# Reading a nanobody interface on a DUF2846 protein

The nanobody covers a patch of strands and adjoining loops on the DUF2846 domain-containing protein of Herbaspirillum robiniae. Hydrophobic side chains lie beside basic ones here, flanked by the target's C-terminal tail and a helix near its acidic N-terminus. Every structure and outcome below is computed, and none comes from measurement.

Target sequence: MHDDEHEDEAKALTPAPEGFGYLYITRPYAQQRSVKAKLFVNDVFLAELGPKSFARIKIRQGVYRIKITAEKTEDVFISVGMKKETFLEYQIAEHFFSTEPSIKLVSKERAKESMQPLDMVVSRND

Starting nanobody: QVQLVESGGGLVQVGGSLRLSCVVSGSISTNNIIGWYRQAPGKRREMVADIDFLGRPDYAGSVKGRFTISRDNAKKTSYLQMNNVKPEDTGVYYCRLDDLYDYWGQGTQVTVSS

Here is the predicted structure of the unmutated complex.
């Protein structure tokens, strides 16, 4: 479970503090429900994305390599330029005999709509 | 409950070196920034250095080239190596953790004597 106050703020797309941007990664579909995906930014682990979840990463402006891995699923990569907001969508699409992972840039409008029924995930270091 | 504890402050001669440590306890987001700030008497608290979750540092101009910030994510610890210290470096040094929340330590005094 996670902090509902921060989840609502994220879904409202509240702007990042000066000097930072927000990178949003959604996994909006219920596909591969037992499979959790691991999100890395420049090889640093930041979140585990289950189906119907999203993460919001506060990060400085710059260019970043995003990697998402999942058991029995091909790794996917994308390089993104971070300014104020960047929105990515991840899925493990199901086909008749296979699965197809993908990660892609999506519009702010699509991301905001997609996030409403999703849970925000936060990785913690105890 | 998150707590930040600074250590390593004290008296140091001009031109000398001192290493500060900040240990974070409690559950924190892995997406965080650890920073060091200082406050001299009669002055506003100012940023000295910070380091993001990727290990990328940023420094105030007055300390660049003399101070080095680092972090150990496994130990939830940040270090500030202060070299070639000057009288202007005197002050209380505070650790700051910026994650979903904003946390501050109680501070450690650094006094540079000539």
């Amino acid at each position: 479970m996670h902090d509902d106050e921060h989840e609502d703020e994220a879904k409202a797309l509240t702007p990042a503090p000066e000097g930072f941007g927000y990178l949003y990664i959604t996994r909006p579909y219920a596909q591969q429900r037992s499979v959790k995906a691991k999100l890395f930014v420049n090889d640093v682990f930041l979140a585990e994305l289950g189906p119907k979840s999203f993460a919001r990463i506060k990060i400085r402006q710059g260019v970043y390599r995003i990697k998402i891995t999942a058991e029995k699923t091909e790794d996917v990569f994308i390089s993104v330029g971070m300014k104020k907001e960047t929105f990515l969508e991840y899925q493990i699409a199901e086909h008749f005999f296979s699965t197809e992972p993908s990660i892609k840039l999506v519009s702010k409008e699509r991301a905001k709509e997609s996030m409403q029924p999703l849970d925000m995930v936060v990785s913690r270091n105890d | 409950q998150v707590q930040l504890v600074e250590s390593g402050g004290g008296l140091v001669q001009v031109g000398g070196s001192l290493r500060l440590s900040c240990v974070v306890s409690g559950s924190i987001s892995t997406n965080n920034i650890i920073g060091w700030y200082r406050q001299a008497p009669g002055k506003r608290r100012e940023m000295v250095a910070d380091i993001d979750f990727l290990g990328r540092p940023d420094y105030a101009g007055s300390v660049k080239g003399r101070f080095t910030i680092s972090r150990d994510n496994a130990k939830k610890t940040s270090y500030l190596q202060m070299n070639n210290v000057k009288p202007e470096d005197t002050g209380v040094y505070y650790c700051r953790l910026d994650d979903l929340y904003d946390y501050w330590g109680q501070g450690t005094q650094v006094t540079v004597s000539s």

Numbering runs sequentially along each chain, without an antibody scheme. Each design is made from the running best, initially the starting nanobody, and compared with it.

## S27L and P57G

Binder Ser27 in CDR1 hydrogen-bonds to target Asp126, while Pro57 in CDR2 grazes target Arg60. Could S27L with P57G cost the binder some of its grip?

Yes, the predicted grip loosens greatly. Leu27 rests against target Arg124 and Asp126 without the hydrogen bond, and Gly57 makes no lasting contact. Binder Thr30 also loses its packing with target Arg124, and framework Asn73 its backbone bond to target Asn125. Either mutation could be responsible, and neither is kept.

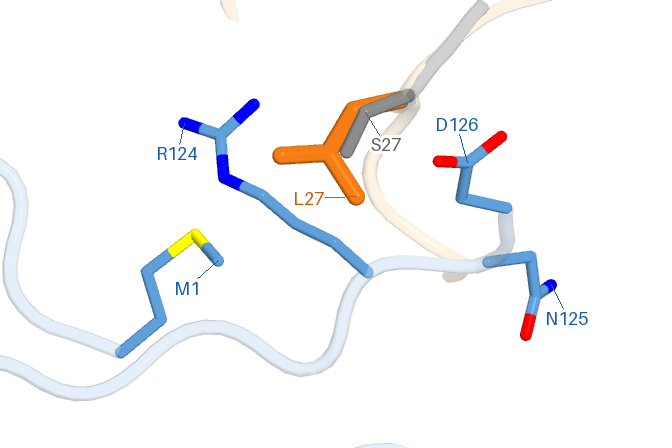
S27L, with the old side chain gray, the new one orange, and target Met1, Arg124, Asn125 and Asp126 blue. Dashes in these pictures mark polar contacts in a single prediction; a bond that most other predictions lack is treated as absent in the text.

## D58K

Binder Asp58 in CDR2 only brushes target Arg60. Is complex formation favoured or disfavoured by D58K?

Favoured, in the prediction, and this design becomes the running best. The new lysine lies against target Arg60, while binder Arg56 loses its backbone hydrogen bond to that residue. The added packing may help, but two positive charges now sit close together, so the contacts do not readily explain the gain.

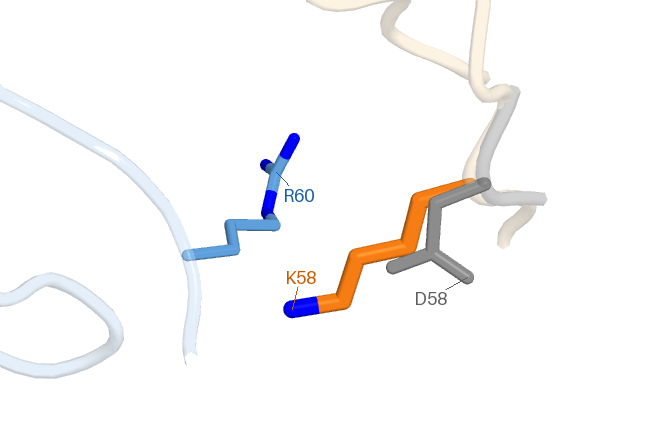
D58K beside target Arg60.

## I28H

Binder Ile28 in CDR1 shares a backbone-to-backbone hydrogen bond with target Asn125. Is I28H likely to strengthen binding?

No, it is predicted to weaken it, and Ile28 stays. His28 keeps the bond and packs against Asn125, and binder Arg56 regains its bond to target Arg60. However, framework Asn73 loses its bond to Asn125 and framework Lys76 its packing there, suggesting that histidine disturbs the seating of the tail.

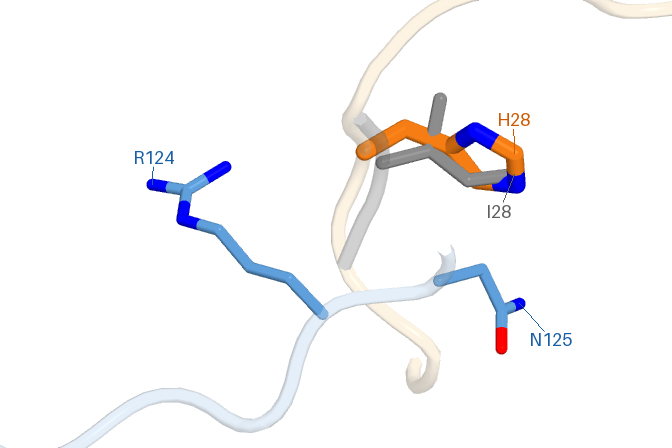
I28H near target Arg124 and Asn125.

## S29D and N31F

In CDR1, Ser29 skims target Val122, Ser123 and Arg124. Binder Asn31 contacts target Ile57 and hydrogen-bonds to the backbone of target Lys58. Would S29D with N31F strengthen the grip?

No, the computed grip is far weaker, and both are dropped. No reliable bound arrangement emerges. Phenylalanine cannot replace asparagine's side-chain hydrogen bond, which is a plausible cause, though the new aspartate may contribute.

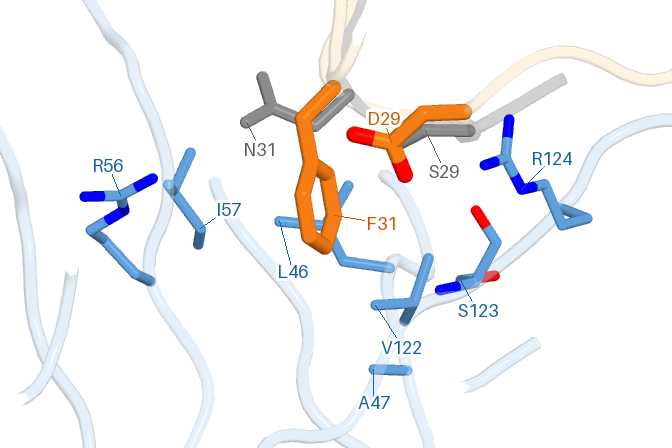
S29D and N31F among target residues including Leu46, Ile57, Ser123 and Arg124.

## G26R and S29L

Both CDR1 positions make only faint contact, Gly26 with target Asn125 and Asp126, and Ser29 with target Val122 through Arg124. Where does the design with G26R and S29L stand relative to the running best?

Far behind in predicted binding, so it is set aside. Its placement on the target is uncertain. Larger side chains might crowd the tail, or the loop might need glycine's flexibility.

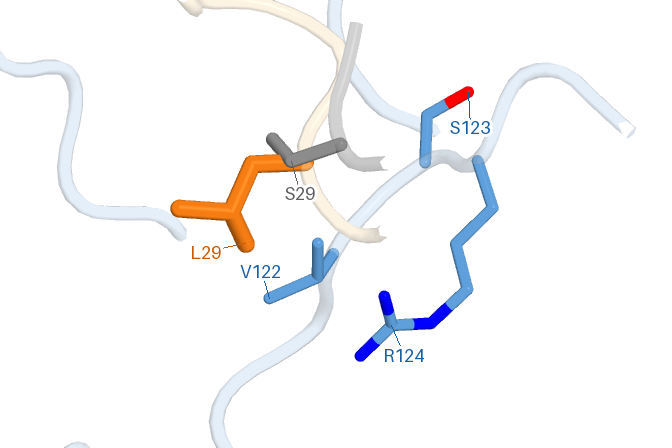
S29L overlaid on the earlier design's pose, with target Val122, Ser123 and Arg124.

## S27H

Binder Ser27 offers its small hydroxyl group to target Asp126. Would the S27H design be expected to bind less well than the running best?

Yes, much weaker binding is predicted, and serine stays. His27 merely grazes target Asn125. Binder Thr30 stops packing against target Ser123 and Arg124, and binder Lys76 loses its bond to the Asp126 backbone. Polarity alone seems insufficient to replace serine.

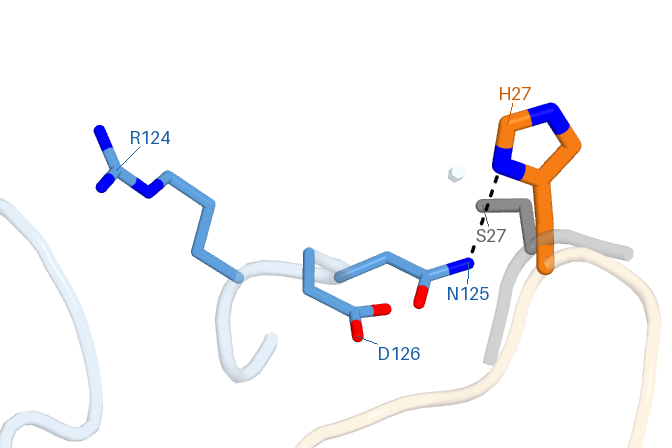
S27H beside target Arg124, Asn125 and Asp126.

## K58Y and L100Q

Binder Lys58 lies against target Arg60. Leu100 in CDR3 contacts target His6 and Val122, and its backbone bonds to His6. Could K58Y with L100Q cost the binder some grip?

Yes, the modelled grip loosens sharply, and neither is kept. Tyr58 still meets Arg60. Gln100 touches His6 and bonds to target Arg56, but gives up Val122 and the backbone bond. Binder Asn31 shifts its hydrogen bond from the backbone of target Lys58 to that of target Arg56, and binder Asn73 loses its bond to the tail. This rearrangement may be costly, but cannot be assigned to one mutation.

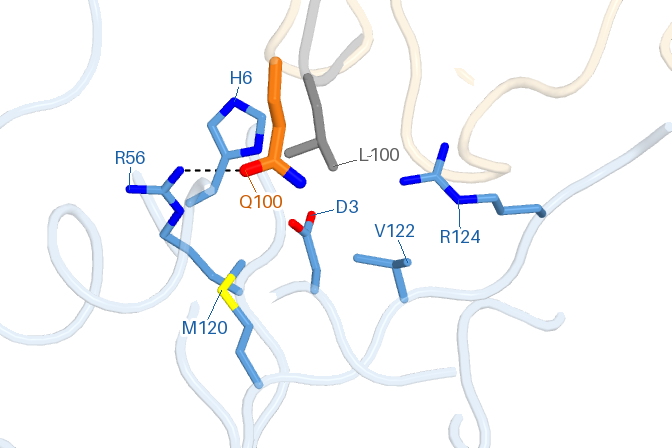
L100Q with target residues including His6, Arg56 and Val122.

## S27I and L100P

Binder Ser27 bonds to target Asp126, and binder Leu100 spans target His6 and Val122. Is complex formation favoured or disfavoured by S27I with L100P?

Strongly disfavoured, as computed, so the running best stands. Ile27 contacts target Arg124 and Asp126 without a hydrogen bond, and Pro100 retains only the packing with His6. Binder Asn73 and Lys76 also lose contacts with target Asn125. Proline has no backbone NH and restricts loop shape, so both mutations plausibly do harm.

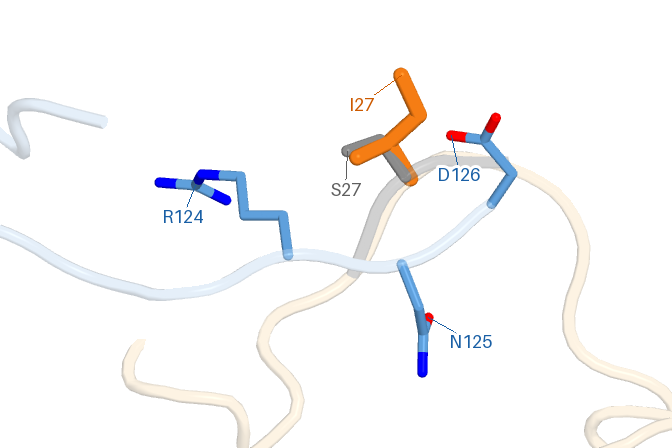
S27I next to target Arg124, Asn125 and Asp126.

## D50N

Binder Asp50 in CDR2 forms a salt bridge with target Arg60. Is D50N likely to strengthen binding?

No, predicted binding falls steeply, and Asp50 stays. The complex cannot be modelled with confidence. Asparagine is about the same size as aspartate but neutral, which points to the negative charge as the important feature.

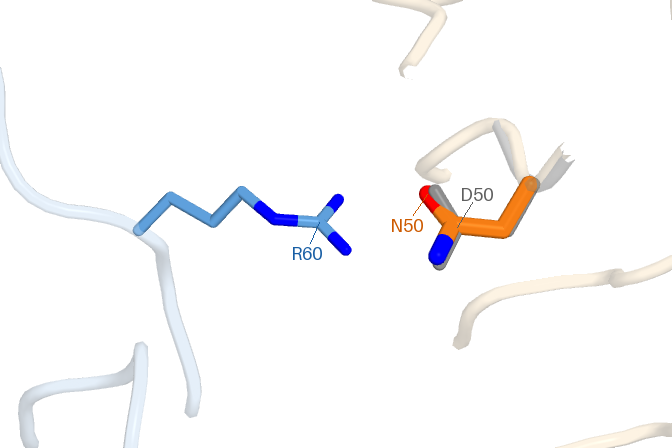
D50N overlaid on the earlier design's pose, with target Arg60.

## F53L and L100I

Binder Phe53 in CDR2 sits against target Val44, Leu46, Ile57 and Ile59, while binder Leu100 meets target His6 and Val122. Would F53L with L100I strengthen the grip?

No, the expected grip is much weaker, and both are discarded. There is no dependable pose to inspect. Leucine may cover the hydrophobic patch less fully than an aromatic ring, although isoleucine's different branching could also matter.

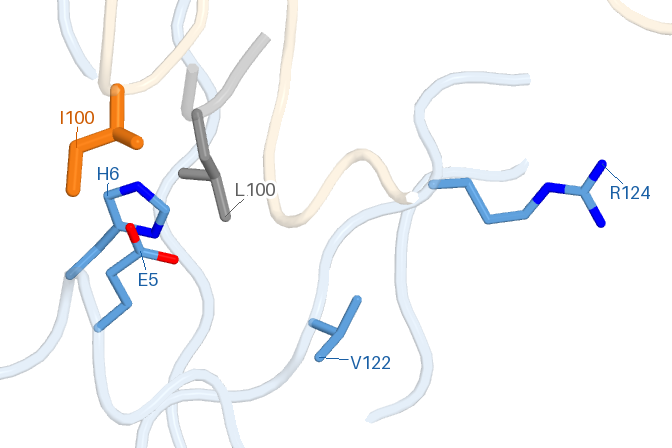
L100I near target Glu5, His6, Val122 and Arg124.

## L54M

Binder Leu54 in CDR2 nestles against target Asn42, Val44 and Tyr64. Where does L54M stand relative to the running best?

Behind it in computed binding, so leucine stays. Met54 keeps Asn42 and Tyr64 but trades Val44 for target Ile59, while binder Leu100 picks up target Asp3. Branched leucine may fit this surface better than the more flexible methionine.

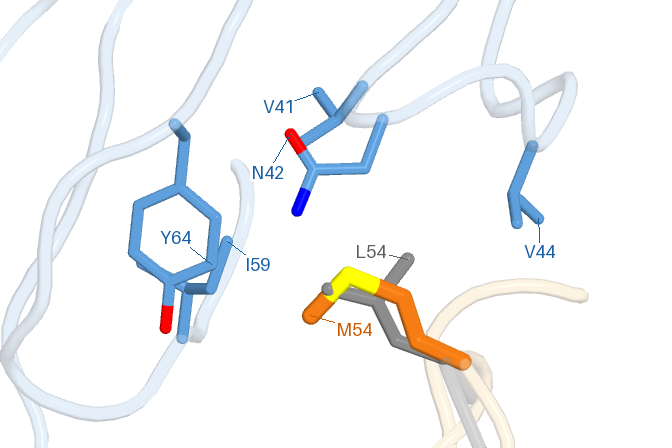
L54M among target Val41, Asn42, Val44, Ile59 and Tyr64.

## T30K

Binder Thr30 in CDR1 lies along target Ser123 through Asn125. Its hydroxyl bonds to the backbones of target Leu46 and Ser123, and its own backbone pairs with that of Ser123. Would the T30K design be expected to bind less well?

No, comparable binding is predicted, and the running best keeps threonine. Lys30 preserves the backbone pairing and packs against target Phe45, Ser123 and Arg124. The new Phe45 contact may offset the lost hydroxyl bonds.

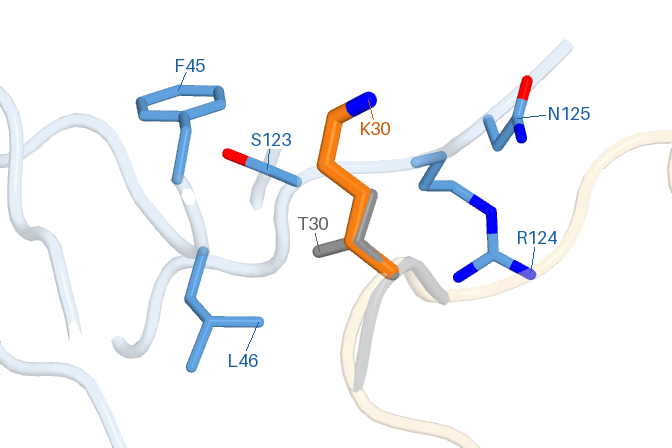
T30K with target Phe45, Leu46 and Ser123 through Asn125.

## D50F

Binder Asp50 pairs its charge with target Arg60. Could D50F cost the binder some of its grip?

Yes, the predicted loss is large, and the mutation is dropped. No trustworthy pose results. An aromatic ring can stack on arginine, but that apparently does not substitute here. As with D50N, the missing salt bridge is the likely cause.

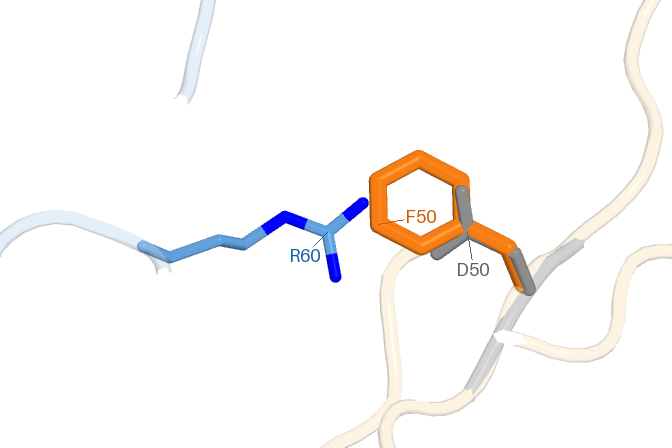
D50F superimposed on the earlier design's pose, beside target Arg60.

## S27A

Binder Ser27 reaches target Asp126 through a hydroxyl that alanine lacks. Is complex formation favoured or disfavoured by S27A?

Heavily disfavoured in the prediction, so serine remains. Ala27 touches Asp126 and gains a backbone bond to target Arg124, but binder Thr30, Asn73 and Lys76 all lose contacts with the target's C-terminal stretch. Since a small replacement fares badly too, the lost Asp126 hydrogen bond seems a better explanation at this position than bulk.

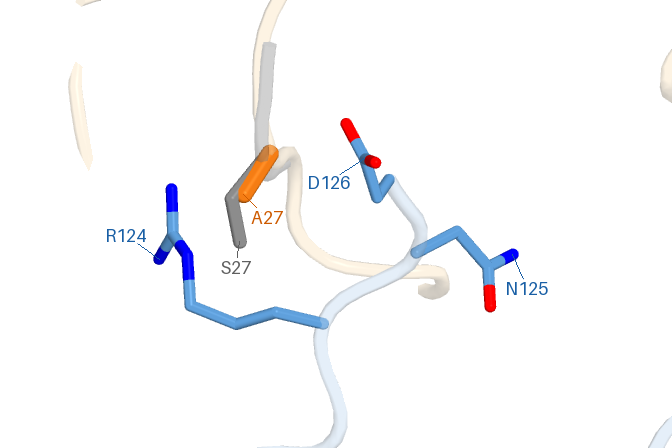
S27A near target Arg124, Asn125 and Asp126.

## N31F and K58D

Binder Asn31 touches target Ile57 and bonds to the backbone of target Lys58. The binder's own Lys58 rests on target Arg60. Is N31F with K58D likely to strengthen binding?

No, it is expected to weaken it greatly, and neither is adopted. The binding geometry is unresolved. K58D reverses an earlier gain, and N31F again appears in a design that fares badly, which casts suspicion on it without isolating its effect.

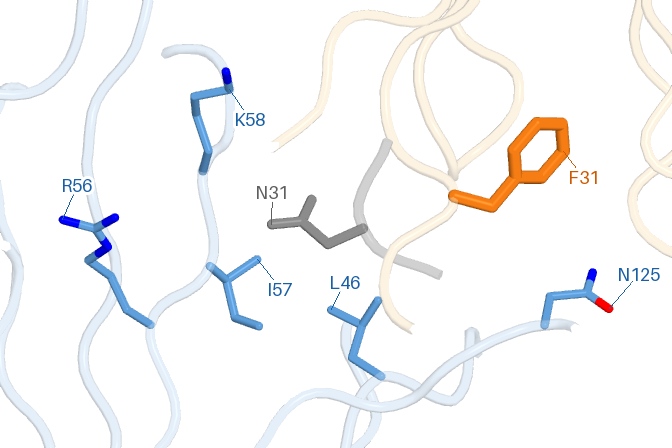
N31F overlaid on the earlier design's pose, with target residues including Leu46, Ile57 and Lys58.

## F53A and Y101F

Binder Phe53 covers the patch around target Leu46, Ile57 and Ile59, and Tyr101 in CDR3 leans on target His6. Would F53A with Y101F strengthen the grip?

No, the modelled grip is far weaker, and the running best stands. The new contacts cannot be read reliably. Removing a whole ring from a hydrophobic patch seems more damaging than removing a hydroxyl, but the two effects are not separated.

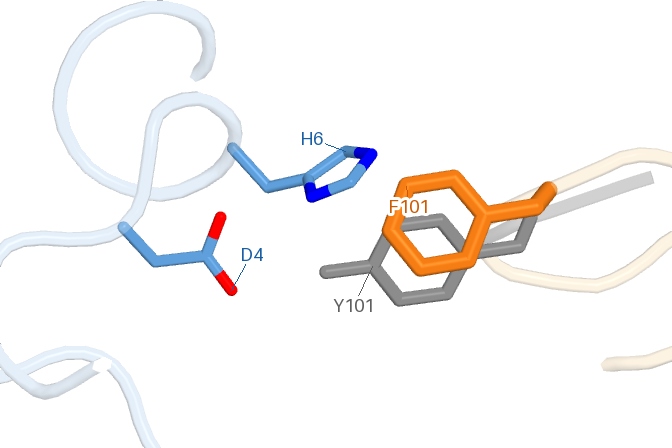
Y101F overlaid on the earlier design's pose, with target Asp4 and His6.

## D52S

Binder Asp52 in CDR2 makes only glancing contact with target Arg60. Where does D52S stand relative to the running best?

Far behind in predicted binding, so Asp52 stays. No convincing complex emerges, and the faint original contact does not explain so large a loss. The aspartate might shape CDR2 or attract Arg60 from a distance.

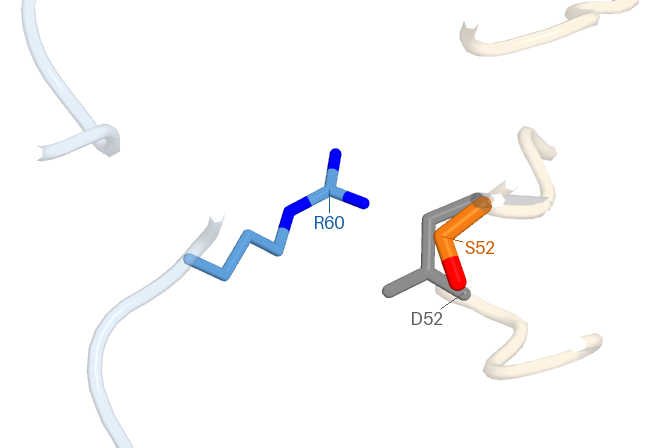
D52S placed on the earlier design's pose, near target Arg60.

## I33Y and Y101D

Binder Ile33 in CDR1 contacts target Phe20, and binder Tyr101 contacts target His6. Would the design with I33Y and Y101D be expected to bind less well than the running best?

No, better binding is predicted, and both mutations are carried forward. Tyr33 keeps Phe20, adds packing against target Lys58 and Arg60, and hydrogen-bonds to that lysine's backbone. Asp101 hydrogen-bonds to His6, though it sits near the like charge of target Glu5. Binder Asn31 gains contact with target Leu46, while binder Leu100 loses its backbone bond to His6. The new interactions probably outweigh the costs, but neither mutation can be credited alone.

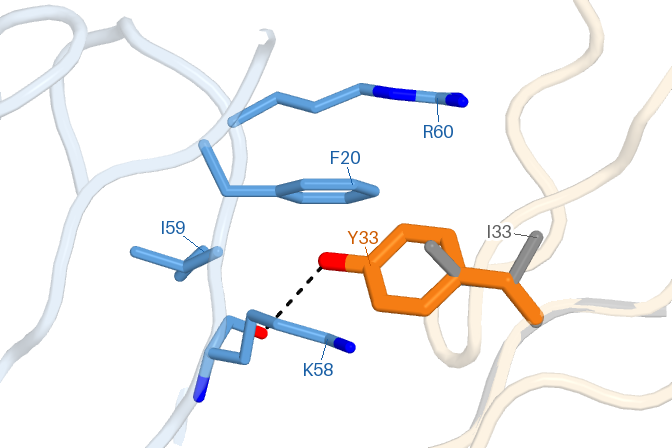
I33Y among target Phe20, Lys58, Ile59 and Arg60.

## F53L and D99Y

Binder Phe53 rests on target Leu46, Ile57 and Ile59, while Asp99 in CDR3 scarcely reaches target Lys58. Could F53L with D99Y cost the binder some grip?

Yes, the computed grip loosens severely, and neither is kept. The binder has no well-defined placement. Every design that replaces Phe53 fares badly, suggesting that the ring matters, although each also carries a second mutation.

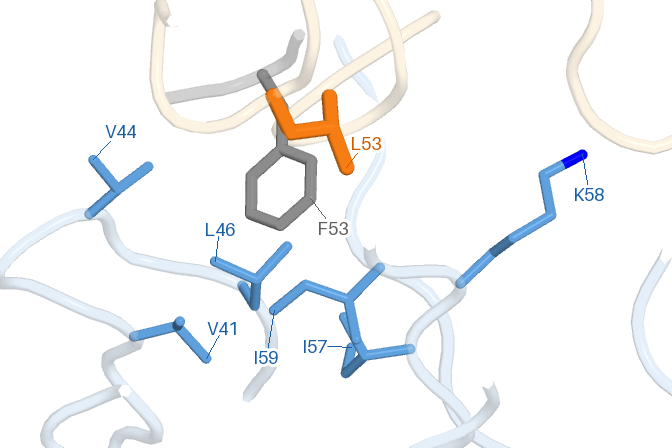
F53L overlaid on the earlier design's pose, with target residues including Val44, Leu46, Ile57 and Ile59.

## The resulting nanobody

The overall best design carries D58K, I33Y and Y101D. It is predicted to bind far better than the starting nanobody, and its interface is modelled with confidence.

Final sequence: QVQLVESGGGLVQVGGSLRLSCVVSGSISTNNYIGWYRQAPGKRREMVADIDFLGRPKYAGSVKGRFTISRDNAKKTSYLQMNNVKPEDTGVYYCRLDDLDDYWGQGTQVTVSS

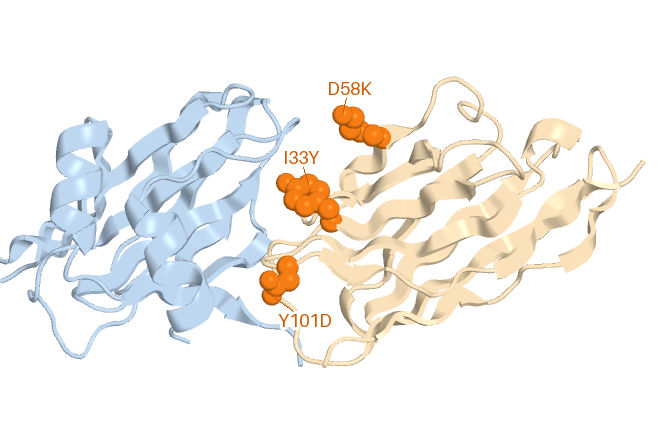
The whole final complex, with the target pale blue, the binder pale orange, and the side chains changed by I33Y, D58K and Y101D as orange spheres.

## What this target wants from a binder

Around target Arg60, the predictions favour aspartate at binder position 50 for its salt bridge, and at position 52 despite little direct contact. Charge matching is not a universal rule, however, since lysine outperforms aspartate at binder position 58.

On the target's strands, the predictions favour leucine over methionine at binder position 54. They also support an aromatic Phe53 and a hydrogen-bonding Asn31 in the binder, though that evidence comes from paired mutations. Binder Tyr33 and Asp101 are favoured together, the first bonding to the backbone of target Lys58 and the second to target His6. Binder Leu100 supplies packing against target His6 and Val122, but is never tested alone.

At the target's tail, the predictions favour serine at binder position 27 for its bond to Asp126, and isoleucine over histidine at position 28, with the contacts of framework Asn73 and Lys76 left intact. Binder position 30 accepts threonine or lysine, both of which keep the backbone pairing with target Ser123.

The changes to avoid, on these predictions, are removing the binder's acids at 50 and 52, replacing the hydroxyl at 27 and, less certainly, shrinking Phe53 or adding bulk at 26, 29 and 31.